The target was YojE, from Bacillaceae.

Target sequence: MDYQHLLTEYRKLWNNRQLEESNLLNSEETLKEAIRRELLDENSHPRVRKGKYEKFYTASKRLLASSLKDSDKTSLLEIYVEIMENL

Starting minibinder sequence: NEFIEYLKEVIEEYKNKKISKKEAIEKLKKMIKLAKKEIKKAEEEGDFFKEEKYEQALLLVISLKLEVKSGGENISRKESIDILEAILKVLQ

Every structure and outcome here was computed, and none has been tested in the laboratory.

The first variant carried S63I, in the binder's third helix, where serine rested against the target's F56. Compared with the starting design, which served as the first parent, it was predicted to impair binding. No reliable bound arrangement emerged, perhaps because the larger, branched isoleucine did not fit beside the aromatic ring.

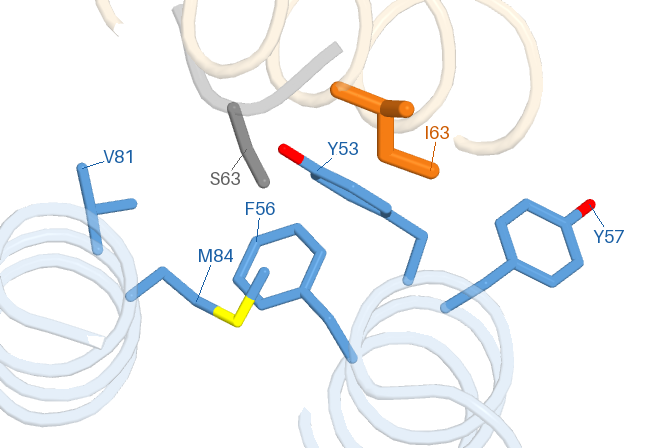
S63I is shown with the old side chain gray, the new one orange, and target residues including F56, Y57 and V81 blue. Only one of the repeated predictions is pictured each time, with dashes for its possible hydrogen bonds; the text goes by what most predictions agree on, which may be fewer bonds.

L60P replaced a leucine in the same helix that lay against the target's F56 and L77. It was predicted to be harmful. The binder could not be placed with confidence. Proline lacks a backbone amide hydrogen, so it probably disturbed the helix as well as removing hydrophobic contact.

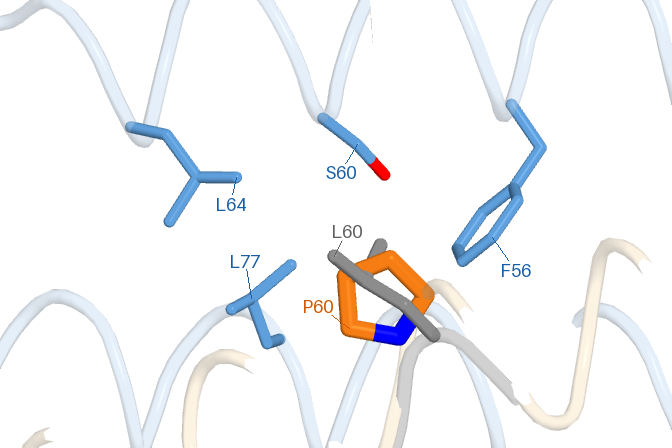
L60P is shown with the target's F56, S60, L64 and L77.

Next came L59F with E67D. The binder's L59 touched the target's L77, E78 and V81, while its E67 met the target's Y53. The pair was predicted to impair binding, and the complex became uncertain. Phenylalanine may have been too bulky or aspartate too short, but their effects were not separated.

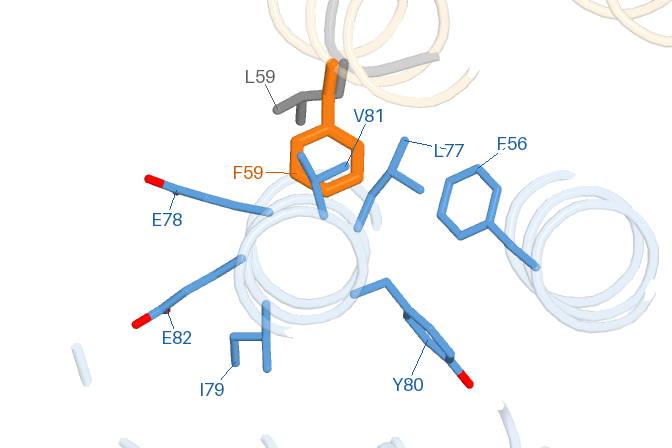
L59F is laid onto the parent's pose near the target's L77, E78 and V81.

I75E and I83L changed a loop isoleucine touching the target's Y53 and a fourth-helix isoleucine touching its Y53 and Y57. Together they were predicted to be helpful, and this variant became the parent. The binder's E75 made no consistent target contact, while L83 leaned on the target's Y57. Glutamate may have suited an exposed loop, and leucine generally favors helices more than isoleucine does.

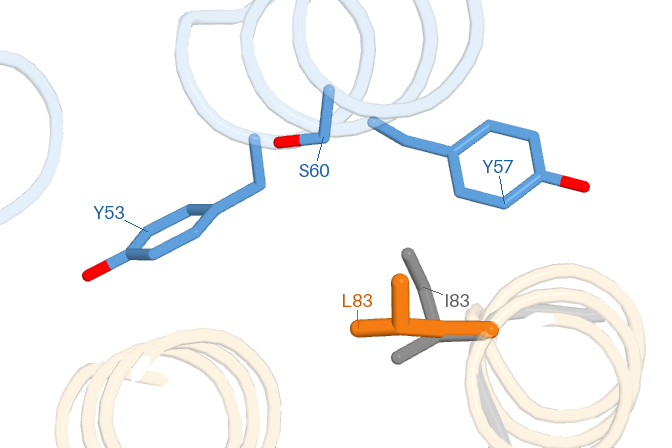
I83L is shown with the target's Y53, Y57 and S60.

L83I then restored isoleucine where leucine met the target's Y57, leaving the binder's E75 in place. This was predicted to be very harmful, and no dependable pose remained. With E75 present, leucine therefore mattered to the prediction. Since the two residues are isomers, shape or helix preference was a likelier cause than size.

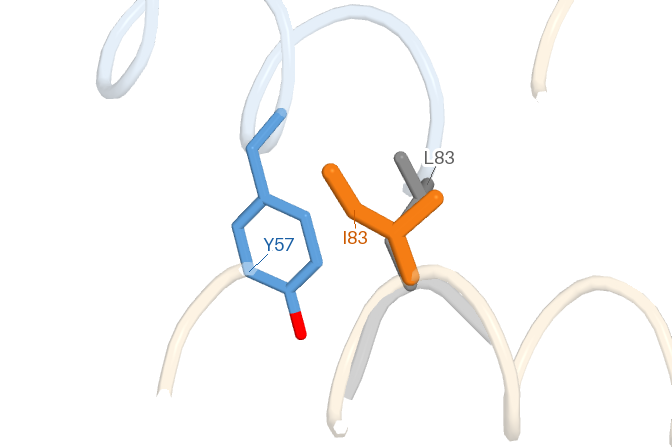
L83I is laid onto the parent's pose beside the target's Y57.

Q56D altered a third-helix glutamine that touched the target's L64 and T74 and hydrogen-bonded to T74 and the backbone of D70. It was predicted to impair binding severely, leaving the binder's placement unresolved. Aspartate is shorter and lacks glutamine's donor group, and its negative charge may also have repelled the target's D70.

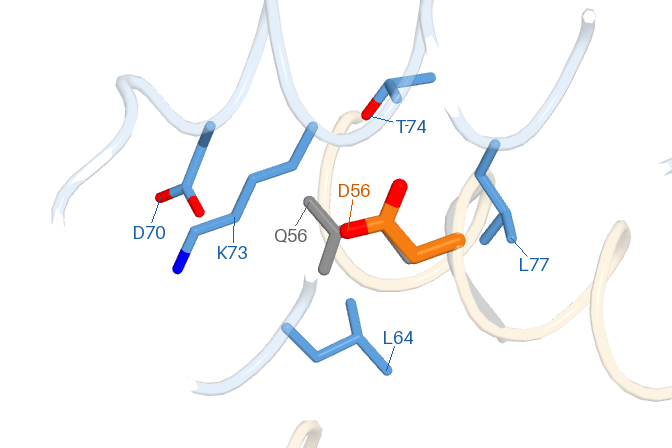
Q56D is laid onto the parent's pose near the target's L64, D70 and T74.

S70E, late in the third helix, replaced a serine that contacted and hydrogen-bonded to the target's Y53. It was predicted to improve binding and was carried forward. The glutamate only grazed the target's K52 and Y53, and the binder's L66 lost a backbone hydrogen bond to that tyrosine. These contacts did not explain the gain, although attraction to the lysine may have contributed.

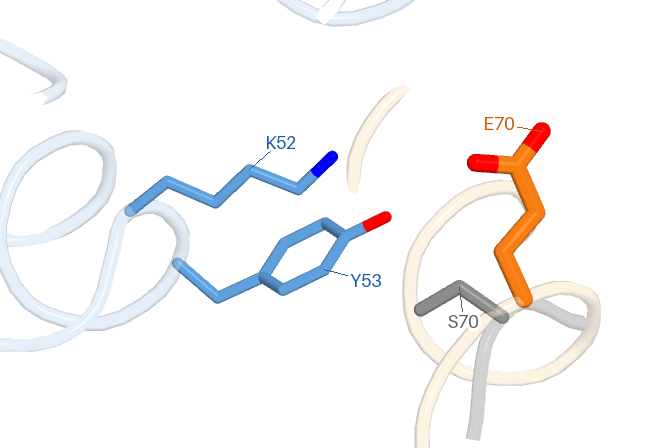
S70E is shown with the target's K52 and Y53.

Q56F exchanged the glutamine that, in this parent, hydrogen-bonded to the target's D70 and T74 and lay against its L64. The substitution was predicted to be very harmful. No convincing complex formed, plausibly because phenylalanine added bulk while offering none of the amide's hydrogen bonds.

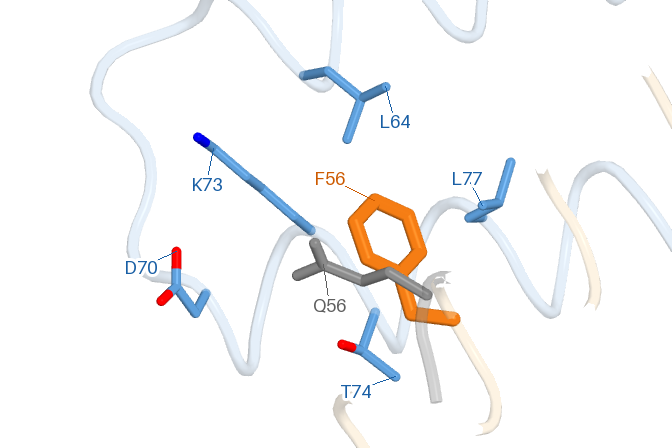
Q56F is shown among the target's L64, D70, K73, T74 and L77.

E67D and L83Q changed two binder residues touching the target's Y57. The glutamate also hydrogen-bonded to that tyrosine and contacted the target's Y53. The variant was predicted to impair binding greatly and had no reliable pose. Shortening one side chain and making the other polar may have loosened the packing around Y57, though neither could be blamed alone.

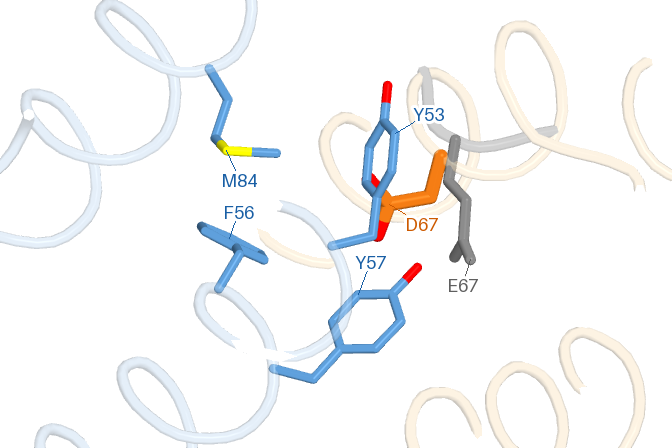
E67D is laid onto the parent's pose near the target's Y53, F56 and Y57.

E52D was combined with E79L. The binder's E52 touched the target's D70 and S71 and hydrogen-bonded to T74. Its E79, in the fourth helix, lay on the target's Y57 near the similarly charged E54. The combination was predicted to be very harmful, with no trustworthy placement. Any relief of repulsion may have been outweighed by aspartate's shorter reach or a poor fit for leucine.

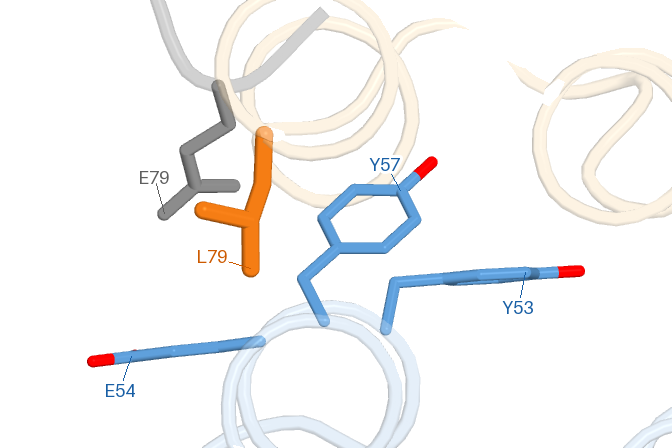
E79L is laid onto the parent's pose near the target's Y53, E54 and Y57.

Q56Y put tyrosine in place of the glutamine bonded to the target's D70 and T74. It was predicted to impair binding severely, and the bound arrangement was again uncertain. With aspartate and both aromatic residues faring badly, this site seemed to need glutamine's particular length and hydrogen-bonding pattern.

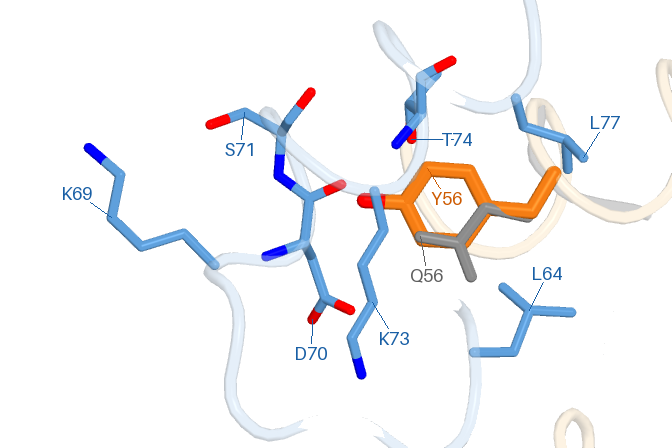
Q56Y is laid onto the parent's pose near the target's L64, D70 and T74.

L59D and L64W replaced two third-helix leucines, the first lying against the target's L77, E78 and V81, the second just brushing its Y57. They were predicted to be very harmful. The binder adopted a different pose, with D59 touching the target's V48 and forming a salt bridge to its K50, while W64 found no steady partner. The cost of burying a charge could explain the move, but the tryptophan may have contributed.

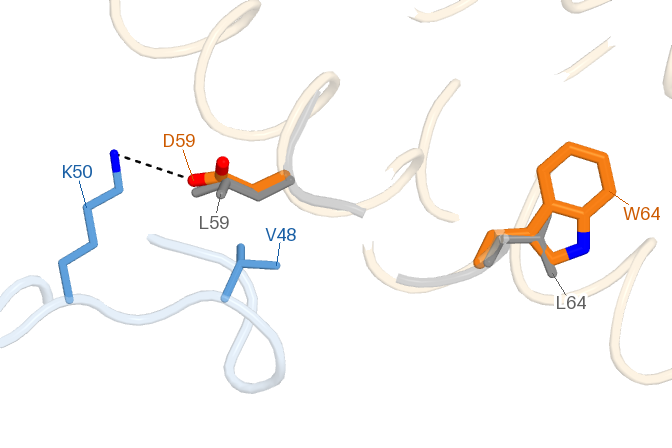
L59D and L64W are shown in an overlay with the target's V48 and K50.

L59G removed the side chain that met the target's L77, E78 and V81. It was predicted to impair binding. The binder again shifted, leaving G59 in marginal contact with the target's V48. Leucine probably helped anchor the original pose, and flexible glycine may also have weakened the helix.

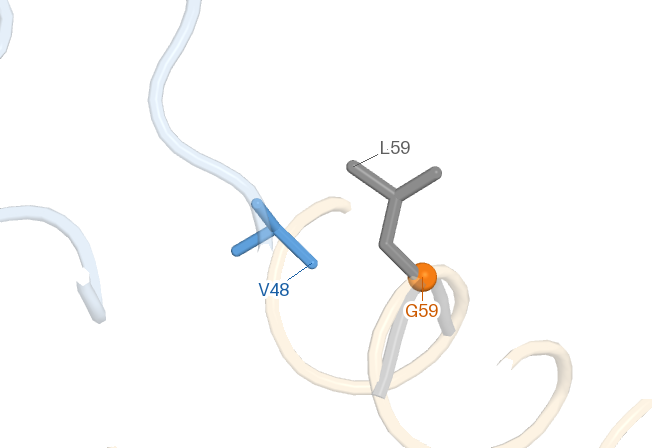
L59G is shown in an overlay with the target's V48.

S63A removed the hydroxyl from the serine facing the target's F56. It was predicted to improve binding greatly, and the variant became the parent. Alanine kept the same partner, so no new contact at this position explained the gain. Considered alongside S63I, the result suggested a tight nonpolar site that suited a small, helix-favoring residue.

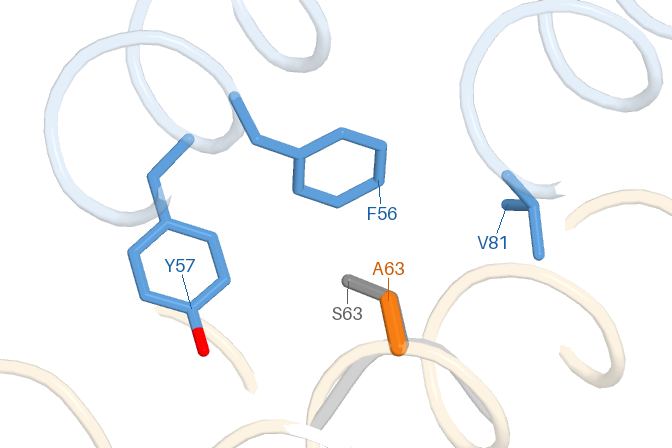
S63A is shown with the target's F56, Y57 and V81.

E55Y was paired with E70R. The binder's E55 only skimmed the target's T74, whereas its E70 now formed a salt bridge with the target's K52 and both touched and hydrogen-bonded to Y53. The pair was predicted to be very harmful. The new tyrosine contacted the target's T74 and hydrogen-bonded to E78. The arginine bonded to the backbone of the target's E85 and L87 but sat near its positive K52. Elsewhere, the binder's E52 traded the target's S71 for D70, while its L59 and L66 lost the target's V81 and Y53, respectively. Repulsion and disturbed packing probably outweighed the new bonds, though neither substitution was tested alone.

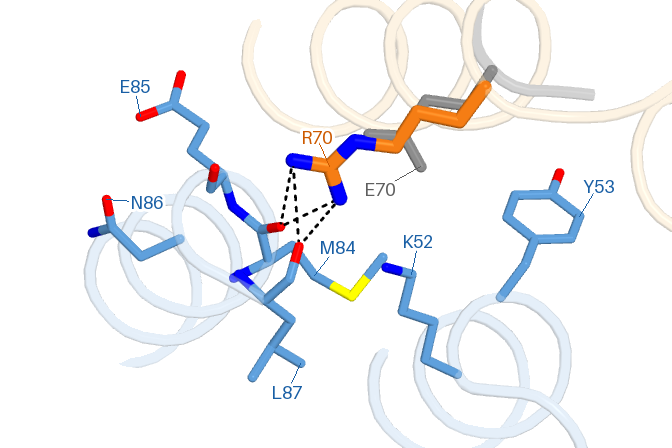
E70R is shown with target residues including K52, Y53, E85 and L87.

F49W enlarged a third-helix aromatic residue that scarcely reached the target's D70. It was predicted to be harmless but brought no clear benefit, so the parent was retained. Tryptophan made the same glancing contact, suggesting a peripheral position with room to spare.

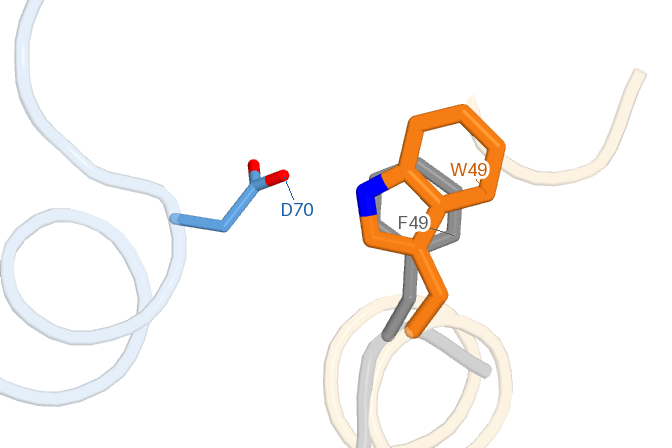
F49W is shown beside the target's D70.

L58P changed a third-helix leucine with no consistent target contact. It was predicted to impair binding severely, and the binder could not be reliably positioned. Proline probably distorted the helix carrying most of the interface, or disrupted the binder's own packing.

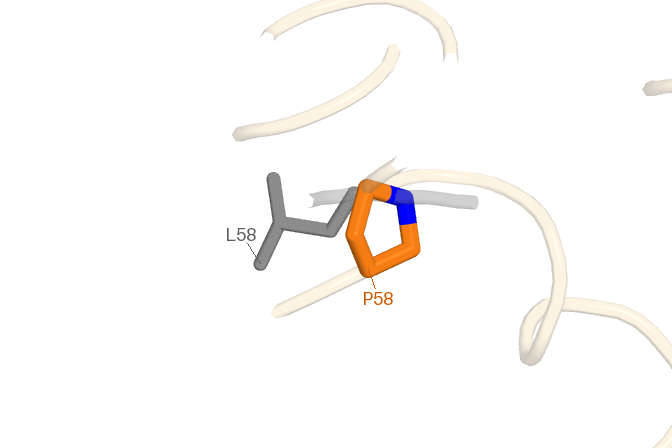
L58P is laid onto the parent's pose, with no target residue near enough to draw.

The best design in the series combined S63A, S70E, I75E and I83L. Its interface was modelled with confidence, and it was predicted to bind far better than the start.

Final sequence: NEFIEYLKEVIEEYKNKKISKKEAIEKLKKMIKLAKKEIKKAEEEGDFFKEEKYEQALLLVIALKLEVKEGGENESRKESIDLLEAILKVLQ

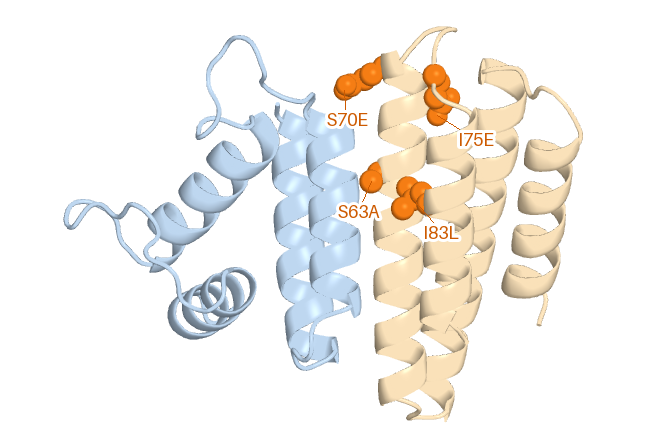
The final complex is shown with the target pale blue, the binder pale orange, and side chains that differ from the start as orange spheres.

Against this target, the predictions favored a binder helix with a nonpolar center. Leucines at binder positions 59 and 60 covered the target's F56, L64, L77 and V81, with a small alanine at 63 against F56. The binder's L66 extended this surface to the target's Y53, M84 and E85. From the neighboring helix, L83 met the target's Y57 and V90 met its L64.

Around that center, the predictions favored polar side chains with sufficient reach. At one end, the binder's Q56 and E52 hydrogen-bonded to the target's T74, and its K53 paired with the target's D70. At the other, glutamates at binder positions 67 and 70 engaged the target's Y57, Y53 and K52. The predictions argued against proline in the main binding helix, replacing Q56, glycine at 59, and isoleucine at 63 or 83. Shorter acids at 52 and 67, charge or extra bulk at 59, and a positive charge at 70 also looked risky, although that evidence came only from paired substitutions.